The target is a DUF2971 domain-containing protein from Enterobacterales, and the sequence shown may be just one of its domains. The binder is a nanobody, a small single-domain antibody that meets its target mainly through three loops, CDR1, CDR2 and CDR3. All structures and outcomes below are computed, not measured, so every statement about binding is a prediction.

Target sequence: MAEYDNHPCFPQPSSDDISLWKYMDFTKFMALVTYQKIFLCRSDLFDDPYEGTFPRKIIEYVHNMNESDIDESTSEYIKQMYNFNKNVRKHTYISCWHANDFESAAMWDLYSKNDASVAIETTYVDIKNLLPPEAMIGLVKYIDYDKDVFPLNNTFYPFTHKRKSFEHEREVRFLIQNLPINAEGTSLDFNNAIAPNVIPIDVDVSSFVKKIHLSPRAPEWMLNLLKDIVIKYSINIEVRRSNLYISPIY

Starting nanobody: QVQLQESGGGLVQAGGSLRLSCTTSGLTSRIFLLSWFRQAPGEEREFVGAILASGGFTDYADSVKGRFTISRDNAKNTFYLQMNSLKTEDTAVYYCAAEAPSGSGGYGLRYYWGQGTQVTVSS

Co-folded model of the target and the binder:
């Protein structure tokens, strides 16, 4: 039983067989198959500035913007959780996946502008089976950051919530926190810690990827190239071109 | 690794009081946060309250504010849940938990759980 199976910060899907998709440009796909690694991005480097942050009400308490009937102990608790999170963001690494039974037109539009985009399709259980012991996986919870709060009883909550305007993503994420420990091994030490922008995890692409999809806008010669690349890497996985924009047959 | 053990559960009449203890051992200097949770039969585990390892500041669930108090005795590596004005709805298995990095490399703030202690509040 993995730690995330009963963890309040990591809601699990009702079935482990749900499909997960990851859309990427061609160069990132080539890195995946060449290095056999998934790269996790440091949470403070995401384009969304709310990634790993707190709802408005918490921010207001931290900056003393509201007179509040909360006592001094609760106020200091909130401030210390907030300040601790600033350090944790620089040491939390995330890989984001989309839960869907079929391809997403919106996600292809984000990536297909270059004609050279790829999506890999897998399942929740296949991702769970590749994770190292330190990794945590779960469904992202979507809330209104202007009106809602999440609990301040676990440091994972800021990394497992997103603003409700992103709910269409239906995100599943897995994450690793590599928190710096002093030389004695006795306490956390964020001073002088050097944290890379990304960390890799080793994968076997053939064992977890179920299908490889080429962008619907990619030229036909790219489908043949992608099939040849997969063969050259000895990856026995179905490669198909999306038929999203093919005219319907009446 | 951090290890936790609860004690002090039992049967108590509504309106009464009970004090739970949680003794911590192992790599206790790594602990960031100490928490109490509870779980009634057929329900999900519910947050009760937490105390920061540094500074001793606390936060509580709305359902227990004003009735429950968390405190620490650093010399004994023990923290407490004082439960006053108990209600039948407080009947549950109470768990203590710690958030601390795991392993030699400091992998994440993971939960370390105690085994639980039963609290039964009779009318």
């Amino acid at each position: 039983m993995a730690e995330y199976d009963n963890h309040p910060c990591f809601p699990q899907p009702s079935s482990d067989d749900i499909s997960l998709w990851k859309y990427m440009d061609f160069t990132k796909f080539m890195a995946l198959v060449t290095y056999q690694k998934i790269f996790l991005c440091r949470s403070d480097l995401f384009d969304d500035p709310y990634e790993g942050t707190f709802p408005r009400k918490i921010i207001e308490y931290v900056h003393n913007m509201n007179e509040s009937d909360i006592d001094e102990s609760t106020s200091e608790y909130i401030k210390q959780m907030y300040n601790f999170n600033k350090n944790v963001r620089k040491h939390t690494y995330i890989s984001c996946w989309h839960a869907n039974d079929f391809e997403s037109a919106a996600m292809w539009d984000l990536y297909s502008k270059n004609d050279a985009s790829v999506a890999i399709e897998t399942t929740y259980v296949d991702i769970k089976n590749l994770l190292p012991p330190e990794a945590m996986i779960g469904l992202v919870k979507y809330i209104d950051y202007d009106k809602d709060v999440f609990p301040l009883n676990n440091t994972f909550y800021p990394f497992t919530h997103k603003r409700k305007s992103f709910e269409h993503e239906r995100e599943v994420r897995f994450l690793i926190q590599n928190l710096p420990i002093n030389a004695e091994g006795t306490s956390l030490d964020f001073n002088n810690a050097i944290a890379p922008n990304v960390i890799p995890i080793d994968v076997d692409v053939s064992s977890f990827v179920k299908k490889i999809h080429l962008s619907p806008r990619a030229p036909e010669w790219m489908l043949n190239l992608l099939k040849d690349i997969v063969i050259k890497y000895s990856i026995n996985i179905e490669v198909r071109r999306s038929n999203l924009y093919i005219s319907p047959i009446y | 690794q951090v290890q936790l053990q609860e004690s002090g559960g039992g049967l108590v009449q509504a309106g009464g009081s009970l004090r739970l203890s949680c003794t911590t051992s192992g790599l206790t200097s790594r602990i960031f946060l100490l928490s109490w949770f509870r779980q009634a039969p057929g329900e999900e585990r519910e947050f009760v309250g937490a105390i920061l390892a540094s500074g001793g500041f606390t936060d509580y669930a709305d359902s227990v504010k004003g009735r429950f108090t968390i405190s620490r005795d650093n010399a004994k590596n023990t923290f407490y849940l004082q439960m006053n004005s108990l209600k039948t709805e407080d009947t549950a298995v109470y768990y203590c938990a710690a958030e601390a990095p795991s392993g030699s490399g400091g992998y994440g703030l993971r939960y370390y759980w105690g085994q639980g202690t039963q609290v039964t509040v009779s009318s």

Residues are numbered straight along each chain. The target's site mixes several surfaces. Helices supply Glu3, Asn6, Ser73, Glu76, Tyr77, Gln80, Met81 and Phe84. A loop brings Asn153, Asn154 and Thr155, and another stretch offers Gln177, Leu179, Ile181 and Leu188. His7 and Pro8 sit at one edge. Greasy patches therefore lie close to polar and charged groups.

Each design below changes the template, meaning the best design so far. Try guessing before reading on.

## Design 1: positions 58 and 101

In CDR2, the binder's Thr58 hydrogen-bonds to the target's Ser73 through both backbone and side chain. In CDR3, Pro101 rests against Ile181 and Leu188. Suppose we change threonine 58 to proline and proline 101 to asparagine. Should we worry that this wrecks binding?

Yes, binding is predicted to worsen by a large margin, so the template stays. The model places neither new residue confidently, so their contacts can't be read. Polar asparagine is probably a poor match for the greasy Ile181 and Leu188.

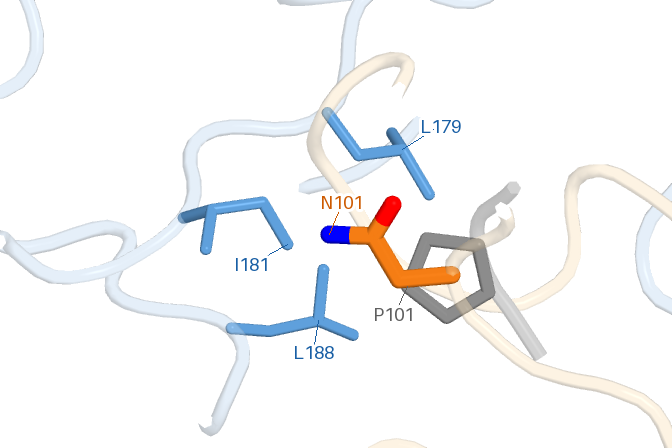
Proline 101 to asparagine, laid onto the template's pose, with the old side chain gray, the new one orange and the target's Leu179, Ile181 and Leu188 blue. In every panel, a dashed line is a polar contact in that particular model; some don't hold up in repeat predictions, and the text doesn't count them.

## Design 2: positions 57 and 111

The binder's Phe57, in CDR2, covers Glu76, Tyr77 and Gln80. Its Tyr111, in CDR3, packs against His7, Pro8 and Asn154 and hydrogen-bonds with Glu3, Asn153 and Asn154. Does changing phenylalanine 57 to serine and tyrosine 111 to serine impair binding?

Yes, binding is predicted to be impaired, and the template is kept. Ser57 still touches Ser73, Glu76 and Tyr77, but Ser111 keeps only a hydrogen bond to Asn154. Glu99 also loses its bond to the backbone of Thr155. Serine is likely too small to replace the tyrosine's contact surface.

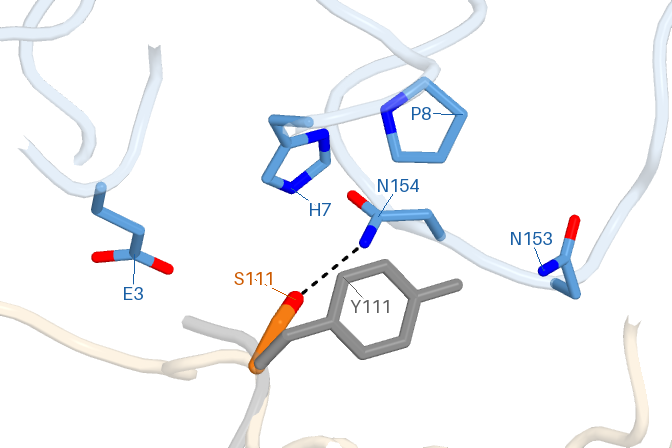
Tyrosine 111 to serine, near the target's Glu3, His7, Pro8, Asn153 and Asn154.

## Design 3: positions 57 and 106

Phe57 is as before. Gly106, in CDR3, pairs backbone to backbone with the target's Leu179. How would you rate phenylalanine 57 to tyrosine together with glycine 106 to aspartate: helpful, harmful or neutral?

Harmful, by prediction, so this design is set aside. Tyr57 keeps all the old contacts and adds Ser73. Asp106, however, loses the pairing with Leu179 and only grazes Asn178, while Ser29 drops its bond to the backbone of Thr186. The aspartate may be costly because it brings a charge that no listed contact balances.

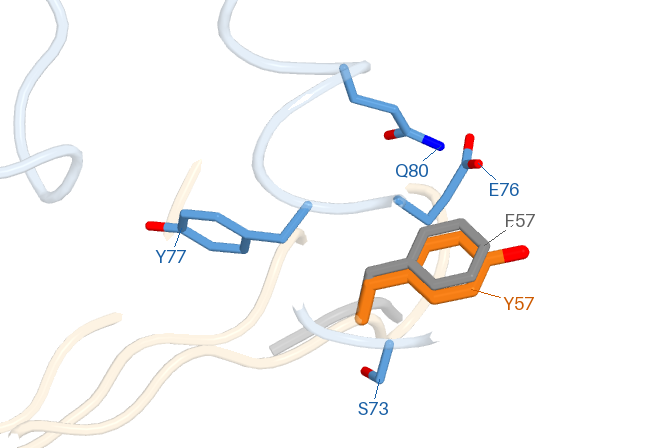
Phenylalanine 57 to tyrosine, beside the target's Ser73, Glu76, Tyr77 and Gln80.

## Design 4: positions 99 and 111

Glu99, in CDR3, packs on Asn154 and hydrogen-bonds with Asn154 and Thr155. Tyr111 has the contacts described earlier. How would glutamate 99 to asparagine and tyrosine 111 to threonine change the interaction?

They are predicted to weaken it greatly, and the template is unchanged. Neither new side chain has a trustworthy position. One likely factor is that threonine has no aromatic ring to lay against His7 and Pro8.

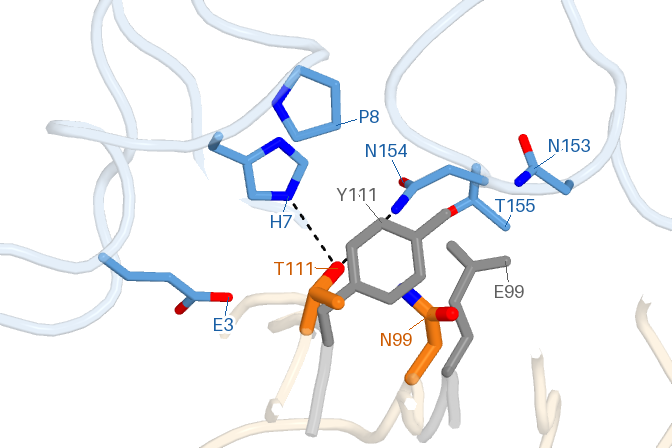
Glutamate 99 to asparagine and tyrosine 111 to threonine, with the target's Glu3, His7, Pro8, Asn153, Asn154 and Thr155.

## Design 5: positions 110 and 111

Arg110, in CDR3, forms a salt bridge with the target's Glu3, right beside Tyr111. Before we order arginine 110 to leucine with tyrosine 111 to threonine, we should ask: does the pair hurt binding?

Yes, binding is predicted to suffer badly, and the template stands. The model is again unsure where either residue goes. Leucine carries no charge, so it can't replace the salt bridge with Glu3, which probably contributes to the loss.

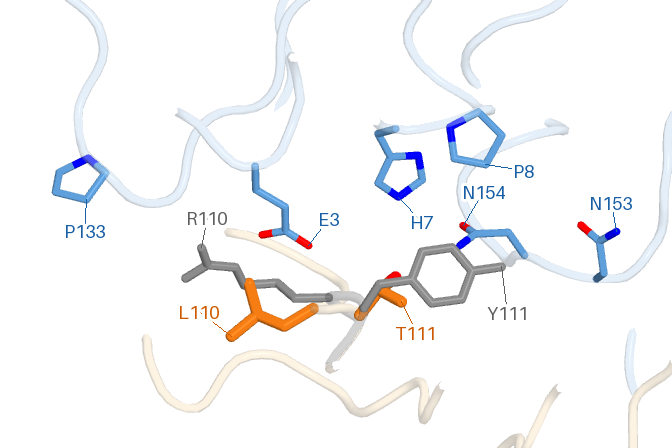
Arginine 110 to leucine and tyrosine 111 to threonine, laid onto the template's pose, with the target's Glu3, His7, Pro8, Pro133, Asn153 and Asn154.

## Design 6: positions 108 and 111

Gly108, in CDR3, pairs backbone to backbone with the target's Gln177. Tyr111 still holds its place by His7 and Pro8. Is there reason to worry about glycine 108 to tryptophan combined with tyrosine 111 to glutamine?

There is: the prediction is much worse binding, and the template carries on. No reliable contacts emerge for either new residue. Tryptophan is far bulkier than glycine, and the backbone pairing may not leave room for it.

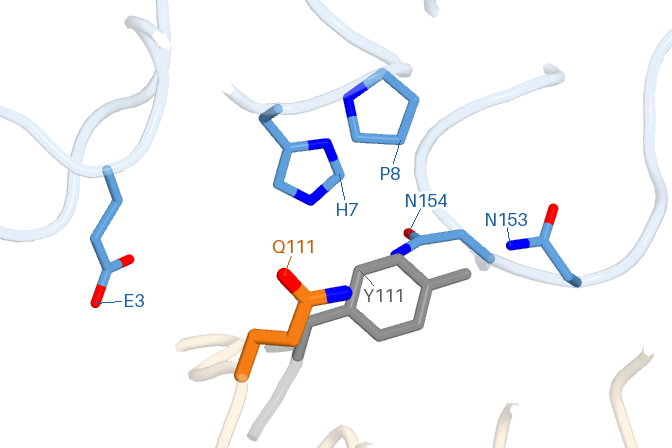
Tyrosine 111 to glutamine, near the target's Glu3, His7, Pro8, Asn153 and Asn154.

## Design 7: positions 32 and 101

Phe32, in CDR1, packs against Met81, Phe84 and Thr155, while Pro101 covers Ile181 and Leu188. Does changing phenylalanine 32 to arginine and proline 101 to alanine impair binding?

Yes, severely, according to the prediction, so neither change is kept. The new residues can't be placed with confidence. Arginine's positive charge is likely unwelcome beside the greasy Met81 and Phe84.

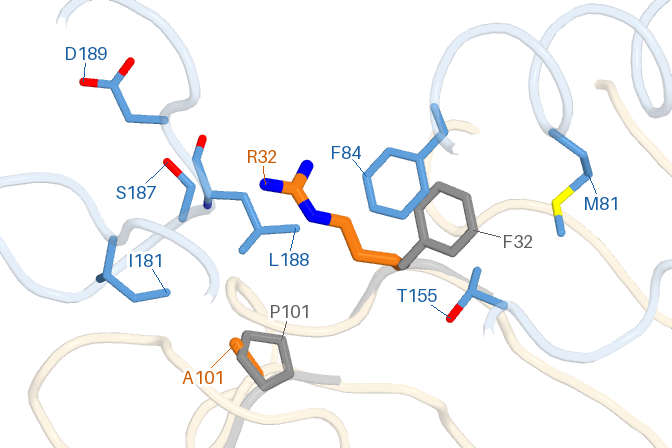
Phenylalanine 32 to arginine and proline 101 to alanine, laid onto the template's pose, with the target's Met81, Phe84, Thr155, Ile181, Ser187, Leu188 and Asp189.

## Design 8: positions 30 and 99

The side chain of Arg30, in CDR1, hydrogen-bonds to the backbone of Gly185. Glu99 engages Asn154 and Thr155. Would you rate arginine 30 to threonine with glutamate 99 to histidine as helping, hurting or neutral?

Hurting, and by a large predicted margin; the template remains. His99 still packs on Asn154 and Thr155 and bonds to Thr155, but Thr30 only brushes Thr186. Elsewhere, Pro101 loses Leu188, Gly106 loses its pairing with Leu179, and Tyr107 leaves Glu134. Threonine is shorter than arginine, which may explain the lost bond to Gly185.

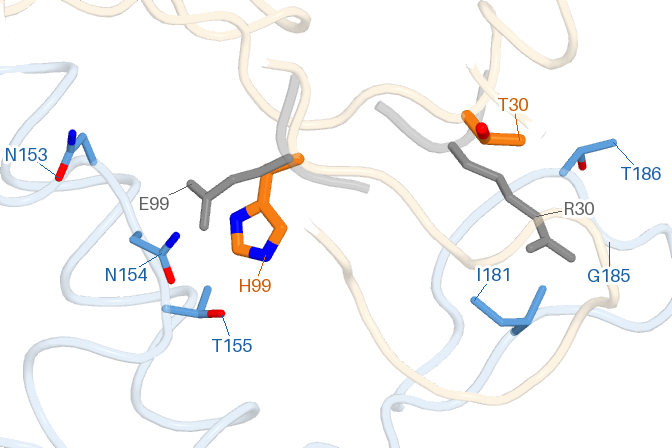
Arginine 30 to threonine and glutamate 99 to histidine, with the target's Asn153, Asn154, Thr155, Ile181, Gly185 and Thr186.

## Design 9: positions 32 and 106

Phe32 again faces Met81, Phe84 and Thr155, and Gly106 pairs with the backbone of Leu179. How would phenylalanine 32 to leucine and glycine 106 to tyrosine change the interaction?

They are predicted to strengthen it, so this design becomes the new template. Leu32 keeps only Phe84, though Leu33 now reaches Met81 in exchange for Tyr77. Tyr106 packs on Glu134, and its neighbor Tyr107 takes over the backbone pairing with Leu179. Gly108 loses its pairing with Gln177. The larger side chain at 106 may help by adding contact surface, but the two changes were not separated.

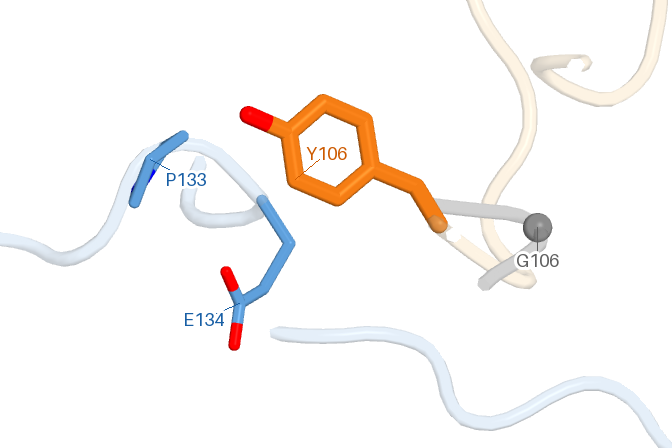
Glycine 106 to tyrosine, with the old binder laid onto the new pose, near the target's Pro133 and Glu134.

## Design 10: positions 57 and 59

In the new template, Phe57 packs on Ser73, Glu76, Tyr77 and Gln80, and Asp59 packs on Tyr77. Before ordering phenylalanine 57 to valine and aspartate 59 to glutamine, would you expect binding to suffer?

It is predicted to suffer heavily, and the template holds. Yet the contacts look only modestly different. Val57 keeps Glu76 and Tyr77, Gln59 stays on Tyr77, and Leu109 and Trp113 even gain contacts with Gln177 and Pro8. These contacts don't explain so large a drop.

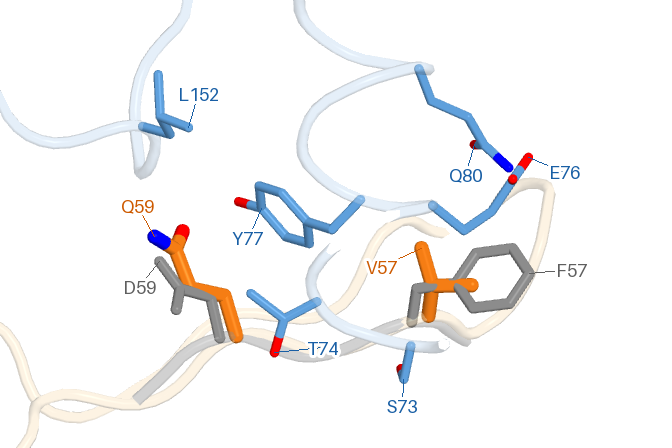
Phenylalanine 57 to valine and aspartate 59 to glutamine, beside the target's Ser73, Thr74, Glu76, Tyr77, Gln80 and Leu152.

## Design 11: positions 57 and 101

Phe57 has the same four neighbors, and Pro101 now rests on Leu188 alone. Should we worry about removing a whole side chain with phenylalanine 57 to glycine, while also changing proline 101 to isoleucine?

No, the pair is predicted to improve binding, and both changes enter the template. Gly57 makes only marginal contact with Ser73, Glu76 and Tyr77, but nearby Thr58 gains a backbone pairing with Ser73. Ile101 packs on both Ser187 and Leu188. Leu33 returns to Tyr77 and leaves Asn153, while Tyr107 no longer packs on Leu179. Isoleucine's greasy side chain plausibly suits Leu188, though the credit can't be divided.

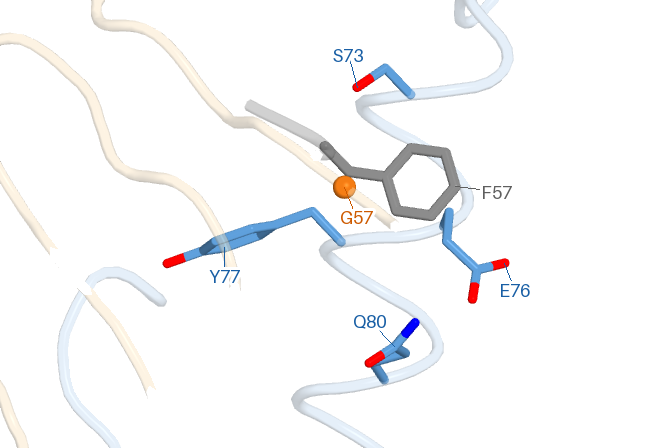
Phenylalanine 57 to glycine, beside the target's Ser73, Glu76, Tyr77 and Gln80.

## Design 12: positions 58 and 59

Thr58 bonds to Ser73 through its backbone and its side chain, and Asp59 packs on Tyr77. Does changing threonine 58 to isoleucine and aspartate 59 to phenylalanine impair binding?

No, binding is predicted to stay about the same, so the template is not replaced. Ile58 gives up the side-chain bond but keeps the backbone ones. Phe59 stays on Tyr77 and adds Thr74. That small gain may offset the small loss.

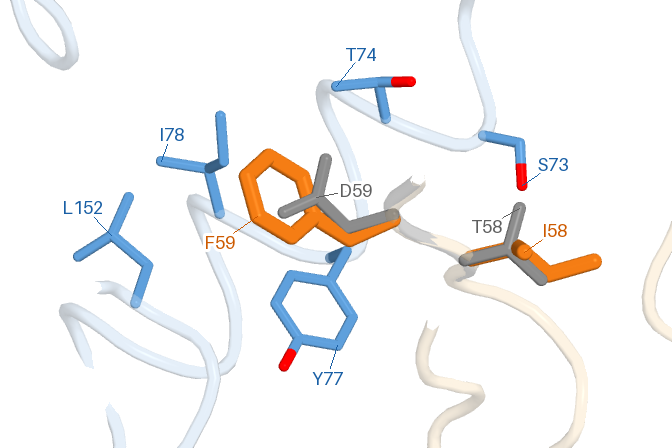
Threonine 58 to isoleucine and aspartate 59 to phenylalanine, near the target's Ser73, Thr74, Tyr77, Ile78 and Leu152.

## Design 13: positions 35 and 109

Ser35, in CDR1, hardly meets Asn153. Leu109, in CDR3, packs on Phe84, Thr155, Phe156 and Leu179, and its backbone bonds to Gln177. How do you rate serine 35 to asparagine with leucine 109 to tyrosine: help, harm or neither?

Neither: the prediction is roughly level, and the template stays put. Asn35 gains a bond to the backbone of Asn153. Tyr109 keeps all its contacts except Thr155. Thr58 adds a pairing with Thr74, but Leu33 loses Tyr77 and Ile101 loses Ser187. Tyrosine is probably tolerated because its ring can still cover greasy neighbors.

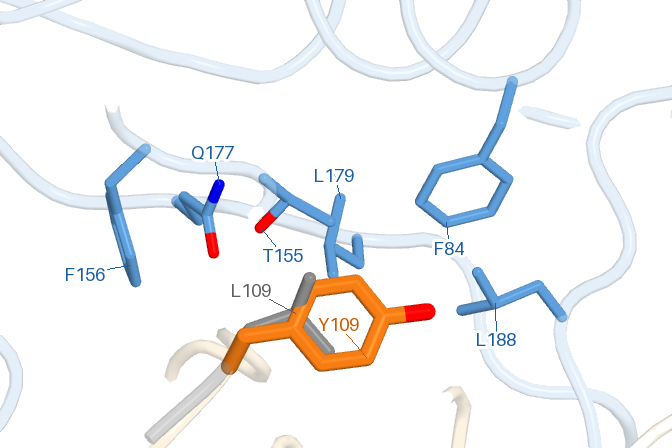
Leucine 109 to tyrosine, with the target's Phe84, Thr155, Phe156, Gln177, Leu179 and Leu188.

## Design 14: positions 57 and 111

Gly57 adds little contact of its own, and Tyr111 now packs on His7 and Pro8. How would glycine 57 to serine and tyrosine 111 to glutamine change the interaction?

They are predicted to weaken it greatly, and the template survives intact. Neither residue settles into a dependable position. Glutamine lacks the aromatic ring that covers His7 and Pro8, a likely part of the problem.

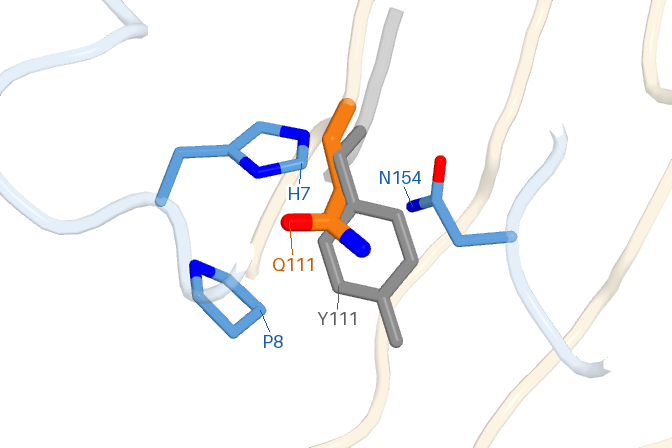
Tyrosine 111 to glutamine, near the target's His7, Pro8 and Asn154.

## Design 15: positions 101 and 109

Ile101 packs on Ser187 and Leu188, and Leu109 sits among Phe84, Thr155, Phe156 and Leu179. Before isoleucine 101 to leucine and leucine 109 to glycine go on the order sheet, do they hurt binding?

Yes, binding is predicted to be worse, and the template is retained. Leu101 still finds greasy partners in Leu179 and Leu188. Gly109 loses all the packing, and its backbone bonds to His7 instead of Gln177. Arg30 also loses Gly185. Having no side chain, glycine can't fill the greasy pocket, which probably matters here.

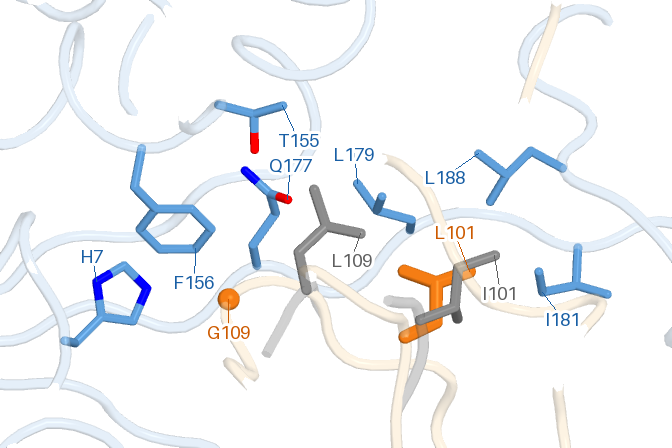
Isoleucine 101 to leucine and leucine 109 to glycine, with the target's His7, Thr155, Phe156, Gln177, Leu179, Ile181 and Leu188.

## The overall best

The best design is the one reached at Design 11. It carries phenylalanine 32 to leucine, phenylalanine 57 to glycine, proline 101 to isoleucine and glycine 106 to tyrosine. It is predicted to bind far better than the start, with a confidently modelled interface.

Best nanobody: QVQLQESGGGLVQAGGSLRLSCTTSGLTSRILLLSWFRQAPGEEREFVGAILASGGGTDYADSVKGRFTISRDNAKNTFYLQMNSLKTEDTAVYYCAAEAISGSGYYGLRYYWGQGTQVTVSS

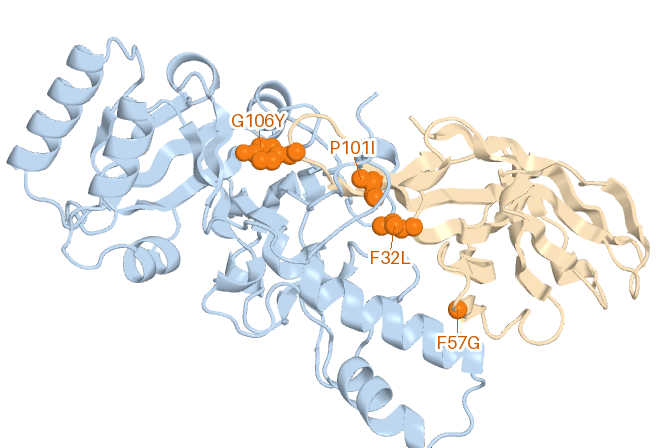
The whole complex, with the target in pale blue, the binder in pale orange and the side chains that differ from the start as orange spheres.

## What this target wants from a binder

The predictions favor an aromatic residue at 111, where tyrosine covers His7 and Pro8. Serine, threonine and glutamine all came with losses, though always alongside another change. At 110 they favor keeping arginine, which pairs with Glu3 and, in the best design, also reaches Glu134.

Greasy side chains suit the middle of the site. Leucine works at 32 against Phe84, while arginine came with a large loss. At 109, leucine or tyrosine can cover Phe84 and Leu179, but glycine appears too small. Isoleucine at 101 suits Leu188; asparagine and alanine fared badly there, and leucine was tested only with the glycine at 109.

At 106, tyrosine is favored over aspartate, and in the best design it packs on Glu134, Ile176, Asn178 and Ile199. Keeping glutamate at 99, arginine at 30 and glycine at 108 looks prudent, though each was changed only alongside another residue.

In CDR2, backbone bonds from 58 to Ser73 seem worth preserving: isoleucine was tolerated, while proline came with a large loss. Position 59 accepts phenylalanine, but glutamine was part of a failed pair. Position 57 is a caution against counting contacts, since glycine appears in the best design despite touching little. Because changes came in pairs, these are leads to test one at a time.